The starting design is a nanobody modelled against an SH3 domain-containing protein from Xanthomonadales. Nothing here is measured: both the structures and the effects of mutations come from structure prediction.

Target sequence: MLRAITGTVTRDVDAEDALPLTLQAGDQVRVGQAHPDWPDYFWCDDGGLCAGWVPRSVLQITGMLGIAKVEYCSNHLSARAGDPVRIMWKGDGFPSIWCENRDGDRGWIPYDALDIPPDQGVETQ

Starting nanobody: QVQLQESGGGLVQAGGSLRLSCAASGSIVSYNTMTWYRQAPGKQREWVATMLPDGNIKYASSVEGRFTLSRDNAKNTVYLQMNSLKPEDTAVYYCNLKDPAGQYWGQGTQVTVSS

Co-folded model of the target and the binder:
């Protein structure tokens, strides 16, 4: 049985996203410009109302077309200092960590706003 | 570090106009999502208008046709031109900037529209 890793929020984070981009593997997006300060991130939209910054590693890019290689959501999560959050995913070089709060809401929390215990591995039976 | 400063609020009679400004430092407004929100006393924060990095602009239905969002890249500033103001537009108006790492908020500017 696998155990989730719990981190602790170290400072208040106030985030609001109205129309985040949500992708499943194989989904298409329109790929726009790279961010000048975050050059591994591209502005993408779904051809409708949803849009967001998507890291290059999520996409197979050909011109202005991107195909998601994995699931991805651009939503950011609000949090208070002291809150426990479950670490759902983190990656090298990412500025934020994909987390779930006690209410079941998911989103990115800035790396510098989290205290994460060292990886203790997973238990298997 | 990203900093935002709103200005241009004040007291105005119904039917009047105001122009709000949001000056940014530490990040370039034309590459980020710039949003105006507003909050009246005792109410939840309400989305007003958004300028996306691709240049698309969206408005809440309550303000469309009356409010215009624009930017001046040389001054790293976004503007909210508010025309035909109504008492129900009375609120503190907040500027918000979103980049790939997070979000940043200004302190807000008060708009009061009298009957």
């Amino acid at each position: 049985m696998l155990r989730a890793i719990t981190g602790t929020v170290t400072r208040d984070v106030d985030a609001e996203d109205a129309l985040p981009l949500t992708l499943q593997a194989g989904d298409q997006v329109r790929v726009g410009q790279a961010h000048p300060d975050w050059p591994d991130y591209f502005w993408c939209d779904d051809g409708g109302l949803c849009a967001g910054w998507v890291p290059r590693s999520v996409l197979q890019i050909t011109g202005m077309l991107g195909i998601a290689k994995v699931e991805y959501c651009s939503n950011h999560l609000s949090a208070r200092a002291g809150d426990p959050v479950r670490i759902m995913w983190k990656g090298d070089g990412f500025p934020s960590i994909w987390c779930e709060n006690r209410d079941g809401d998911r989103g990115w929390i800035p790396y510098d706003a989290l205290d994460i215990p060292p990886d203790q591995g997973v238990e298997t039976q | 570090q990203v900093q935002l400063q709103e200005s241009g609020g004040g007291l105005v009679q119904a039917g009047g106009s105001l122009r709000l400004s949001c000056a940014a430092s530490g990040s370039i407004v034309s590459y980020n999502t710039m949003t105006w929100y507003r909050q009246a006393p005792g109410k939840q924060r309400e989305w007003v208008a958004t300028m996306l990095p691709d240049g698309n602009i969206k408005y809440a239905s309550s303000v469309e046709g009356r409010f215009t969002l624009s930017r001046d890249n040389a001054k790293n500033t976004v503007y909210l031109q508010m025309n035909s103001l109504k008492p129900e537009d009375t609120a503190v108006y907040y500027c918000n900037l979103k980049d790939p790492a997070g979000q940043y908020w200004g302190q807000g500017t008060q708009v009061t529209v009298s009957s």

Numbering is sequential along each chain, not by an antibody scheme. The binder's CDR3 sets Pro100 against an aromatic cluster of target His35, Trp38, Tyr41 and Trp53. From CDR2, Leu52, Pro53 and Asp54 gather around target Trp43, while CDR1 meets target His35 and Pro36. Framework residues Arg45 and Trp105 reach an acidic target loop running from Asp14 to Asp17. Each variant mutates the incumbent, the best binder so far, and is compared with it.

## Variant 1: positions 99 and 100

Aspartate 99 goes to threonine and proline 100 to leucine. Asp99 only grazes the target, while Pro100 lies against all four rings of the aromatic cluster. The variant is predicted to bind far worse and is dropped. No reliable placement emerges. Losing proline's compact, rigid ring is a plausible cause, but the two mutations cannot be separated.

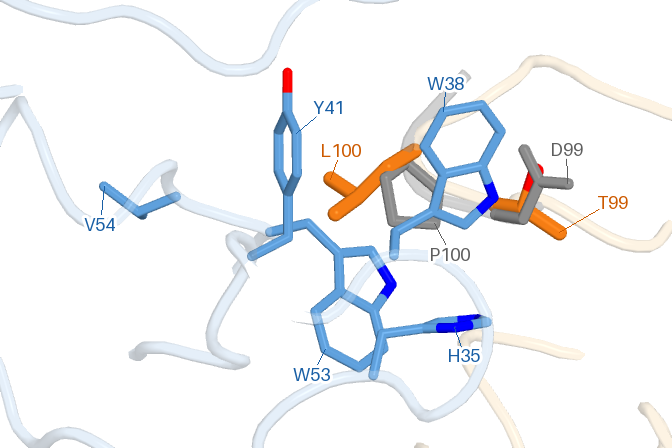
Proline 100 to leucine and aspartate 99 to threonine, overlaid on the earlier pose near target His35, Trp38, Tyr41 and Trp53, with old side chains gray, new ones orange and target residues blue. In every panel, a dashed line is a polar contact in that particular model; only those that persist from model to model count as bonds in the text.

## Variant 2: positions 54 and 100

Aspartate 54, which touches target Trp43 and lies near the like charge of target Asp45, becomes phenylalanine. Proline 100, in the aromatic cluster, becomes threonine. Predicted affinity is much lower, so the starting design stays. Again the model cannot settle on a complex. A hydroxyl may be unwelcome among the rings, though Phe54 could share the blame.

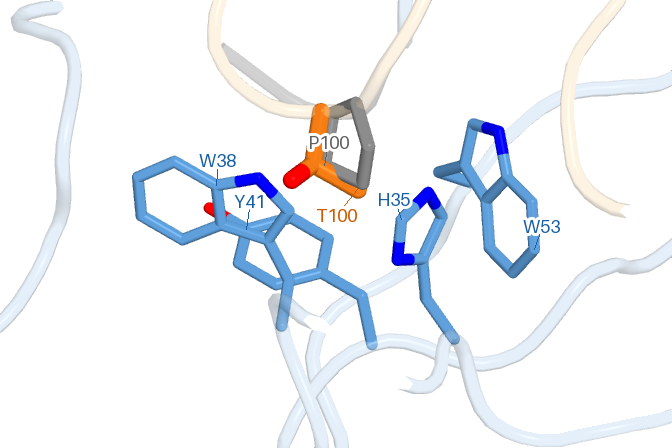
Proline 100 to threonine, overlaid on the earlier pose, with target His35, Trp38, Tyr41 and Trp53.

## Variant 3: position 53

The mutation is proline 53 to tyrosine. The proline rests on target Trp43 and Trp53, and its backbone hydrogen-bonds to target Gln33. The change is predicted to be deleterious and is not kept. Tyrosine touches both tryptophans and adds target Gly32, but the backbone bond disappears and binder Ala101 leaves target Pro95. Accommodating the phenol may disturb the fit.

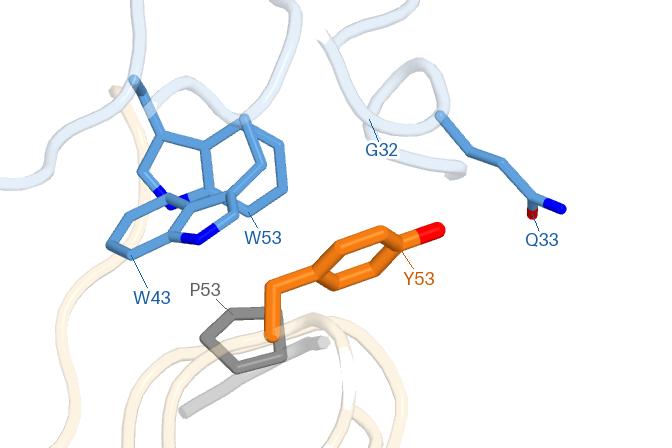
Proline 53 to tyrosine, with target Gly32, Gln33, Trp43 and Trp53.

## Variant 4: positions 31 and 33

In CDR1, tyrosine 31 changes to phenylalanine and threonine 33 to isoleucine. Tyr31 leans on target Pro36, and Thr33 hardly reaches target Trp43. The pair is predicted to be strongly beneficial and becomes the incumbent. Phe31 adds target His35, and Ile33 settles on target Ala51, Gly52 and Trp53. Binder Trp47 also gains target Leu19 and Leu49. Isoleucine probably fills a nonpolar space over the small target residues, although this variant does not isolate it.

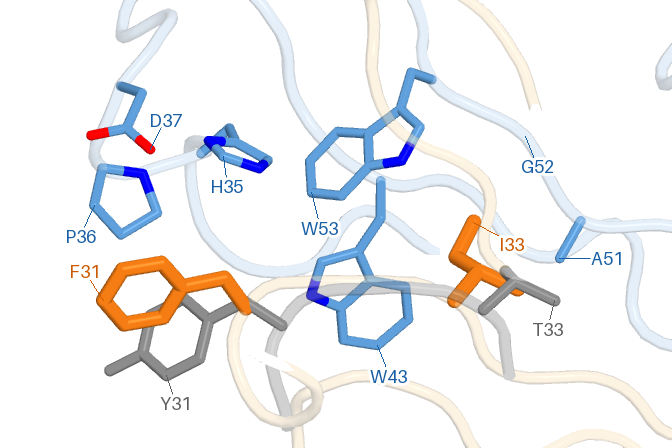
Tyrosine 31 to phenylalanine and threonine 33 to isoleucine, with target His35, Pro36, Ala51, Gly52 and Trp53.

## Variant 5: position 33

Isoleucine 33 to valine removes one carbon from the side chain covering target Ala51, Gly52 and Trp53. This is expected to hurt badly, and isoleucine stays. Valine touches target Trp43 and Trp53 but misses Ala51 and Gly52. The binder shifts, and its Trp47 loses both target leucines. Nonpolar character alone seems insufficient: isoleucine's reach may set how the whole nanobody sits.

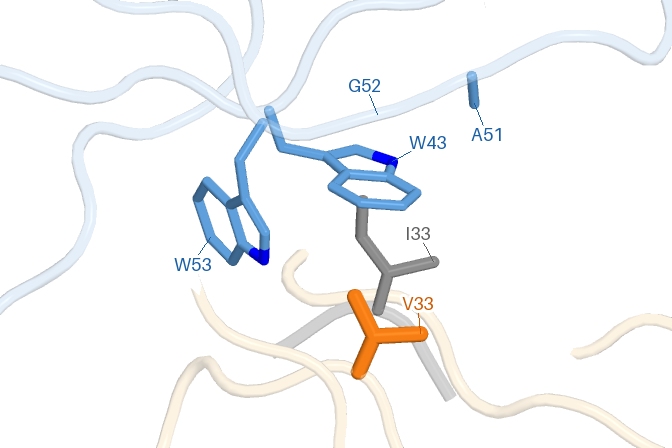
Isoleucine 33 to valine, with target Trp43, Ala51, Gly52 and Trp53.

## Variant 6: positions 52 and 53

Leucine 52 becomes glutamine and proline 53 becomes lysine. Both originals contact target Trp43, with the leucine also on target Asp45 and the proline on target Trp53. Predicted affinity falls sharply, and neither mutation is kept. The model finds no trustworthy docking, perhaps because two flexible polar side chains cover tryptophan poorly.

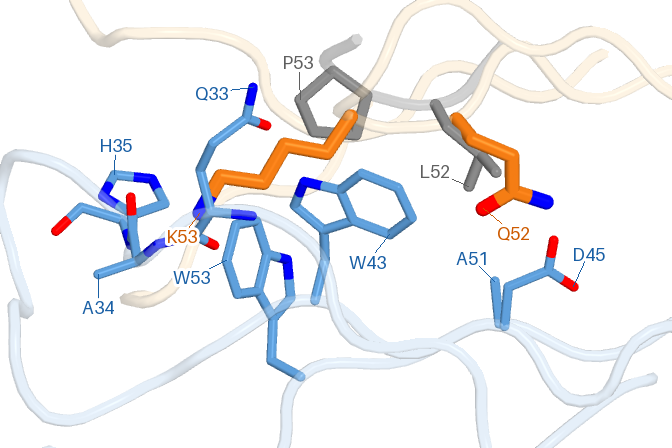
Leucine 52 to glutamine and proline 53 to lysine, overlaid on the earlier pose, with target Trp43, Asp45 and Trp53.

## Variant 7: positions 31 and 103

Phenylalanine 31, on target His35 and Pro36, goes to aspartate, and glutamine 103, on target Asp17, goes to isoleucine. The variant is predicted to bind better and takes over as incumbent. Asp31 retains only Pro36, while Ile103 spans target Ala15, Asp17 and His76. That broader packing may explain the gain, but neither mutation is tested alone. An aromatic ring at 31 appears dispensable.

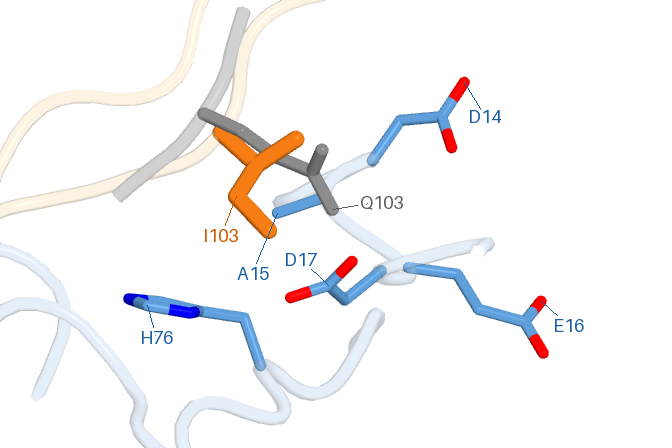
Glutamine 103 to isoleucine, with target Ala15, Asp17 and His76.

## Variant 8: positions 99 and 100

Here aspartate 99, now against target Trp38, becomes alanine, and proline 100 in the aromatic cluster becomes leucine. The combination is predicted to be severely deleterious and is discarded. No dependable binding mode results. Leu100 is shared with variant 1, suggesting that it fits poorly, though both variants also strip a polar group from 99.

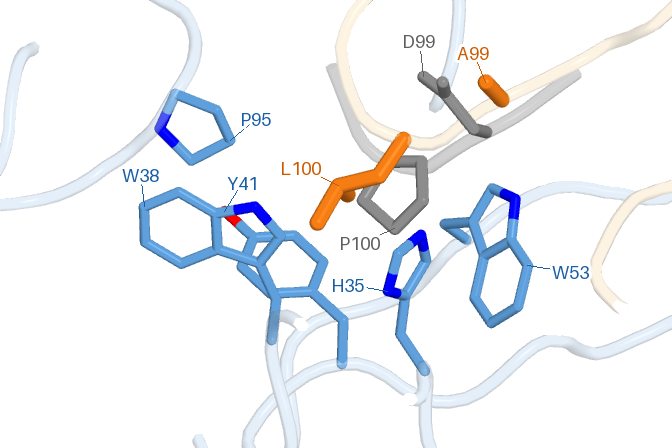
Proline 100 to leucine and aspartate 99 to alanine, with target His35, Trp38, Tyr41 and Trp53.

## Variant 9: positions 54 and 101

Aspartate 54 changes to phenylalanine and alanine 101 to valine. Asp54 now forms a salt bridge with target Arg30 and touches Trp43. Ala101 contacts target Trp38 and Pro95, with a backbone hydrogen bond to target Ser96. Predicted affinity is lower, leaving the incumbent in place. Phe54 meets only target Gln33, while Val101 adds target Pro110 and moves its backbone bond to target His76. The lost salt bridge may outweigh the extra packing. Since Phe54 permits a defined complex here, Thr100 looks the likelier problem in variant 2.

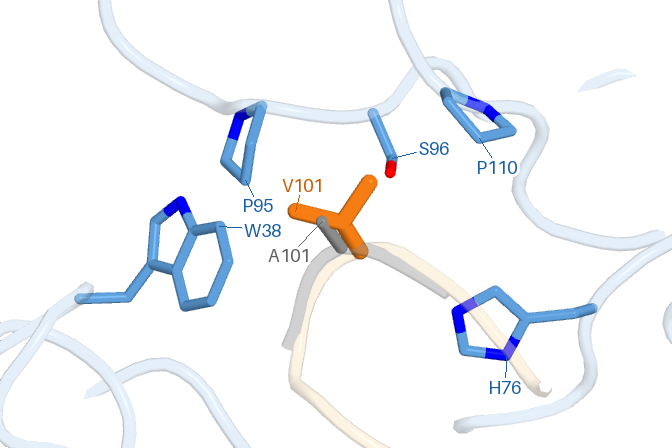
Alanine 101 to valine, with target Trp38, His76, Pro95, Ser96 and Pro110.

## Variant 10: positions 53 and 99

Proline 53 to alanine comes with aspartate 99 to asparagine. The proline contacts target Trp43 and Trp53, and the aspartate target Trp38. Together they are expected to hurt, and the pair is set aside. Ala53 gains a backbone hydrogen bond to target Asp45 but loses Trp53, and binder Asp54 leaves target Trp43. Asn99 stays on Trp38, so a loosened CDR2 is the more apparent explanation.

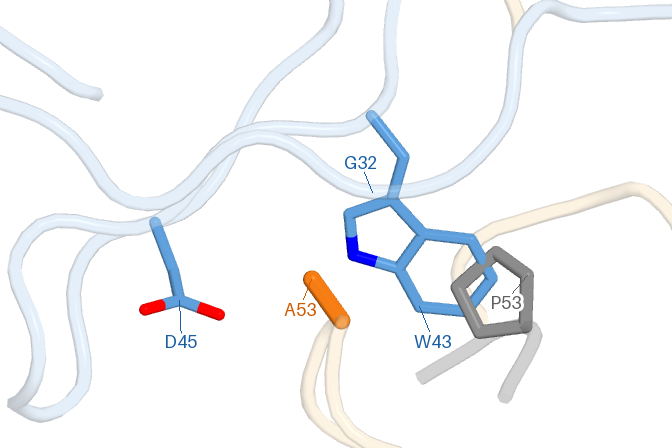
Proline 53 to alanine, with the old binder overlaid on the new pose and target Gly32, Trp43 and Asp45.

## Variant 11: positions 31 and 53

Aspartate 31, on target Pro36, returns to phenylalanine, and proline 53, on target Trp43 and Trp53, becomes aspartate. This variant is predicted to bind much worse and goes no further. Phe31 finds no lasting partner. Asp53 hydrogen-bonds to target Gln33 and keeps Trp43, but binder Ile33 loses target Ala51 and Gly52. An earlier incumbent carries Phe31, so the charge beside tryptophan is the stronger suspect.

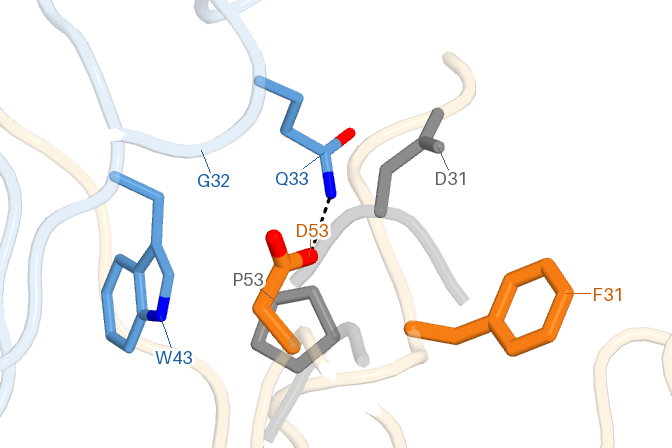
Proline 53 to aspartate, from the variant that also has aspartate 31 to phenylalanine, with the old binder overlaid on the new pose and target Gly32, Gln33 and Trp43.

## Variant 12: positions 56 and 100

Asparagine 56, at the fringe of target Arg30, becomes glutamate, and proline 100 in the aromatic cluster becomes valine. The result is predicted to be neutral, so the incumbent stands. Glu56 forms a salt bridge with Arg30, and Val100 keeps all four rings and adds target Pro95. The cluster seems to accept another compact nonpolar residue, although the salt bridge could be masking a cost.

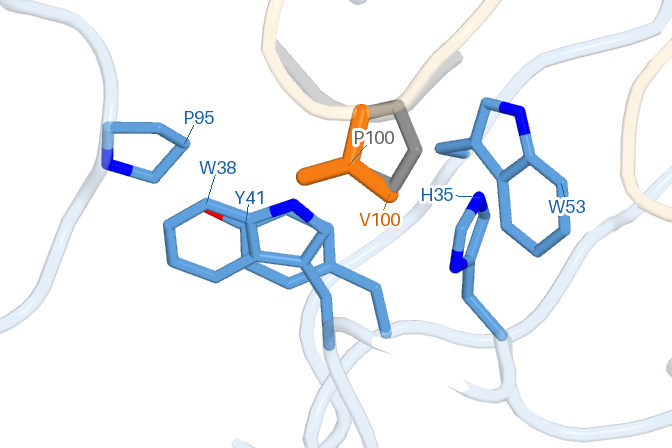
Proline 100 to valine, with target His35, Trp38, Tyr41, Trp53 and Pro95.

## Variant 13: position 99

Aspartate 99, against target Trp38, changes to asparagine on its own. Predicted affinity is higher, and this becomes the incumbent. The Trp38 contact persists. Elsewhere, binder Tyr37 hydrogen-bonds to the backbone of target Ala18 and binder Arg45 pairs with target Asp14, while binder Lys58 loses its salt bridge to target Asp45. A neutral amide probably suits an aromatic neighbour on an acidic target better than a carboxylate. This also points to Ala53 as the liability in variant 10.

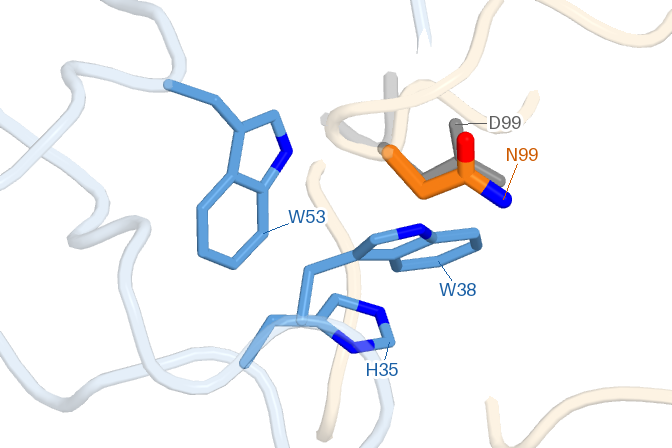
Aspartate 99 to asparagine, with target His35, Trp38 and Trp53.

## Variant 14: position 52

Leucine 52 to phenylalanine enlarges a side chain lying on target Trp43 and Asp45. The mutation is predicted to be deleterious, and leucine remains. The ring adds target Ala51, but binder Tyr37 and Arg45 lose their polar bonds to target Ala18 and Asp14. Extra bulk may tilt the framework away from the acidic loop.

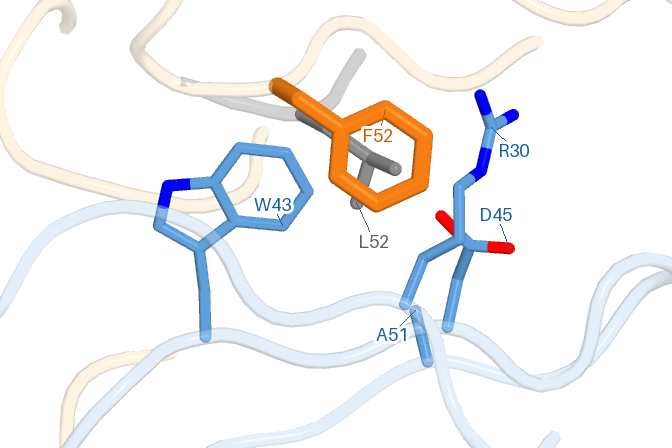
Leucine 52 to phenylalanine, with target Trp43, Asp45 and Ala51.

## Variant 15: position 102

Glycine 102, which just brushes target His76, becomes aspartate. Predicted affinity is essentially unchanged, and the mutation is not adopted. Asp102 gains a salt bridge with target Arg11 and touches target Pro110, but sits near target Asp112. Binder Lys98 and Ile103 both lose target Asp17, so gains and losses plausibly cancel.

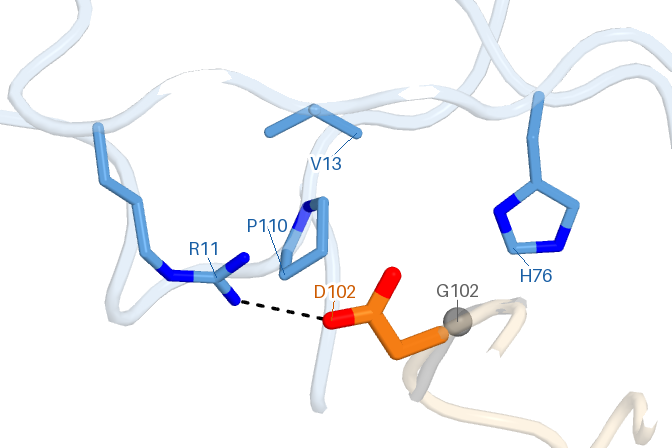
Glycine 102 to aspartate, with target Arg11, His76 and Pro110.

## Variant 16: position 53

Proline 53, which in this incumbent touches only target Trp43, goes to phenylalanine. The swap is expected neither to help nor to hurt, so proline stays. The ring spreads over target Arg30, Val31, Gly32, Trp43 and Met64, while binder Leu52 and Asp54 come off Trp43. It seems to trade its neighbours' contacts for its own. Tyrosine's poorer showing could reflect its hydroxyl or the different parent design.

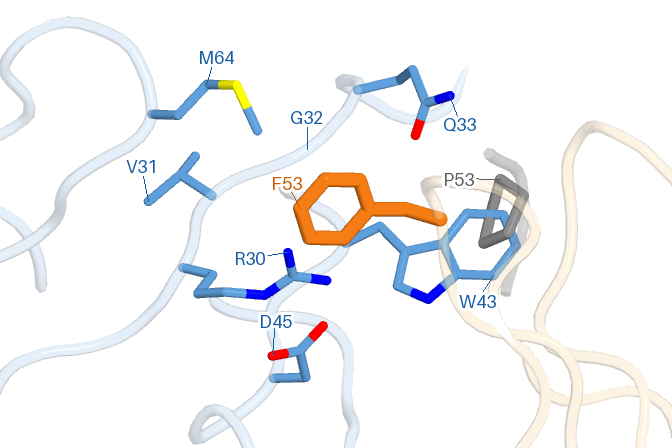
Proline 53 to phenylalanine, with target Arg30, Val31, Gly32, Trp43 and Met64.

## Variant 17: positions 99 and 103

Asparagine 99, on target Trp38, reverts to aspartate, and isoleucine 103, on target Ala15, Asp17 and His76, becomes valine. The pair is predicted to bind worse and is not carried forward. Asp99 keeps Trp38, while Val103 loses Asp17. Undoing variant 13 could account for the decline, leaving valine's part uncertain.

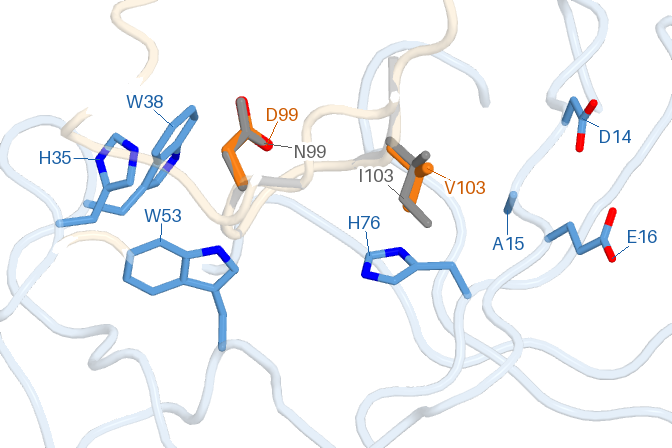
Isoleucine 103 to valine and asparagine 99 to aspartate, with target Ala15, Trp38 and His76.

## Variant 18: positions 33 and 99

Isoleucine 33, on target Gly52 and Trp53, reverts to threonine, and asparagine 99, on target Trp38, to aspartate. Predicted affinity is far lower, and the incumbent holds. Asp99 stays on Trp38, but Thr33 scarcely meets target Trp43, and binder Asp54 loses target Arg30 and Trp43. The drop exceeds that of variant 17, which also carries Asp99, again suggesting that Ile33 supports the surrounding interface.

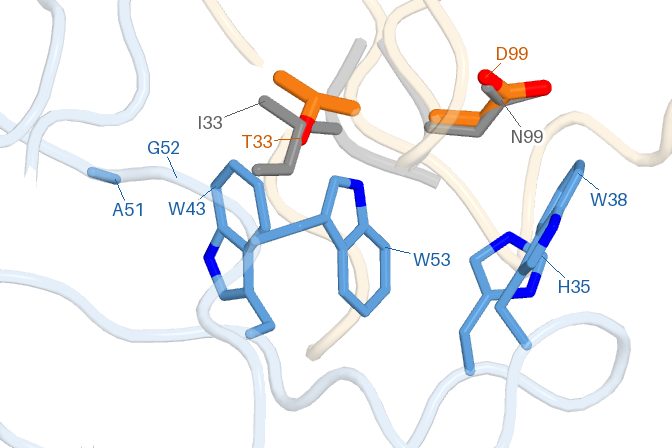
Asparagine 99 to aspartate and isoleucine 33 to threonine, with target Trp38, Trp43, Gly52 and Trp53.

## The final design

The best design is variant 13, carrying tyrosine 31 to aspartate, threonine 33 to isoleucine, aspartate 99 to asparagine and glutamine 103 to isoleucine. It is predicted to bind far better than the start, with a confidently modelled interface.

Final nanobody: QVQLQESGGGLVQAGGSLRLSCAASGSIVSDNIMTWYRQAPGKQREWVATMLPDGNIKYASSVEGRFTLSRDNAKNTVYLQMNSLKPEDTAVYYCNLKNPAGIYWGQGTQVTVSS

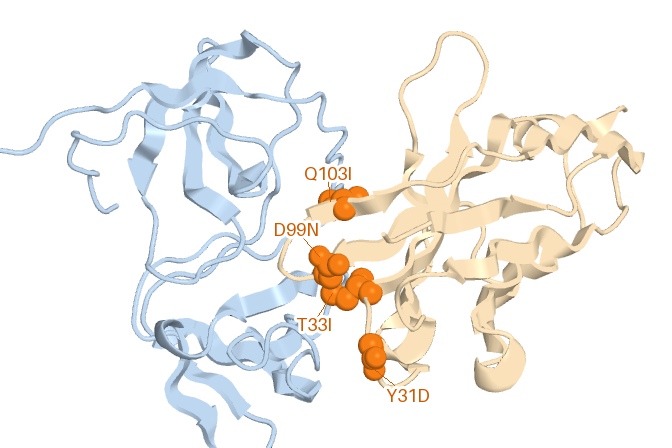
The whole final complex, with the target pale blue, the binder pale orange and side chains that differ from the start as orange spheres.

The predictions favor closely sized nonpolar side chains on this target's aromatic surface. The clearest preference is isoleucine at binder position 33, over target Gly52 and Trp53, where even valine falls short. Position 100 suits proline, or perhaps valine, in the aromatic cluster, and position 99 prefers asparagine to aspartate beside target Trp38. Around target Trp43, leucine is favored at 52, with proline or phenylalanine at 53. Isoleucine at 103 and aspartate at 31 are supported only as a pair.

Charges are best placed where they have partners: binder Asp54 with target Arg30, and binder Arg45 and Lys98 with the acidic loop. Framework Tyr37, Trp47 and Trp105 complete the modelled interface. The predictions argue against shortening 33 or enlarging 52 and, from paired mutations only, against charge at 53 and leucine or threonine at 100. An added salt bridge or broader packing is not expected to pay when it displaces existing contacts.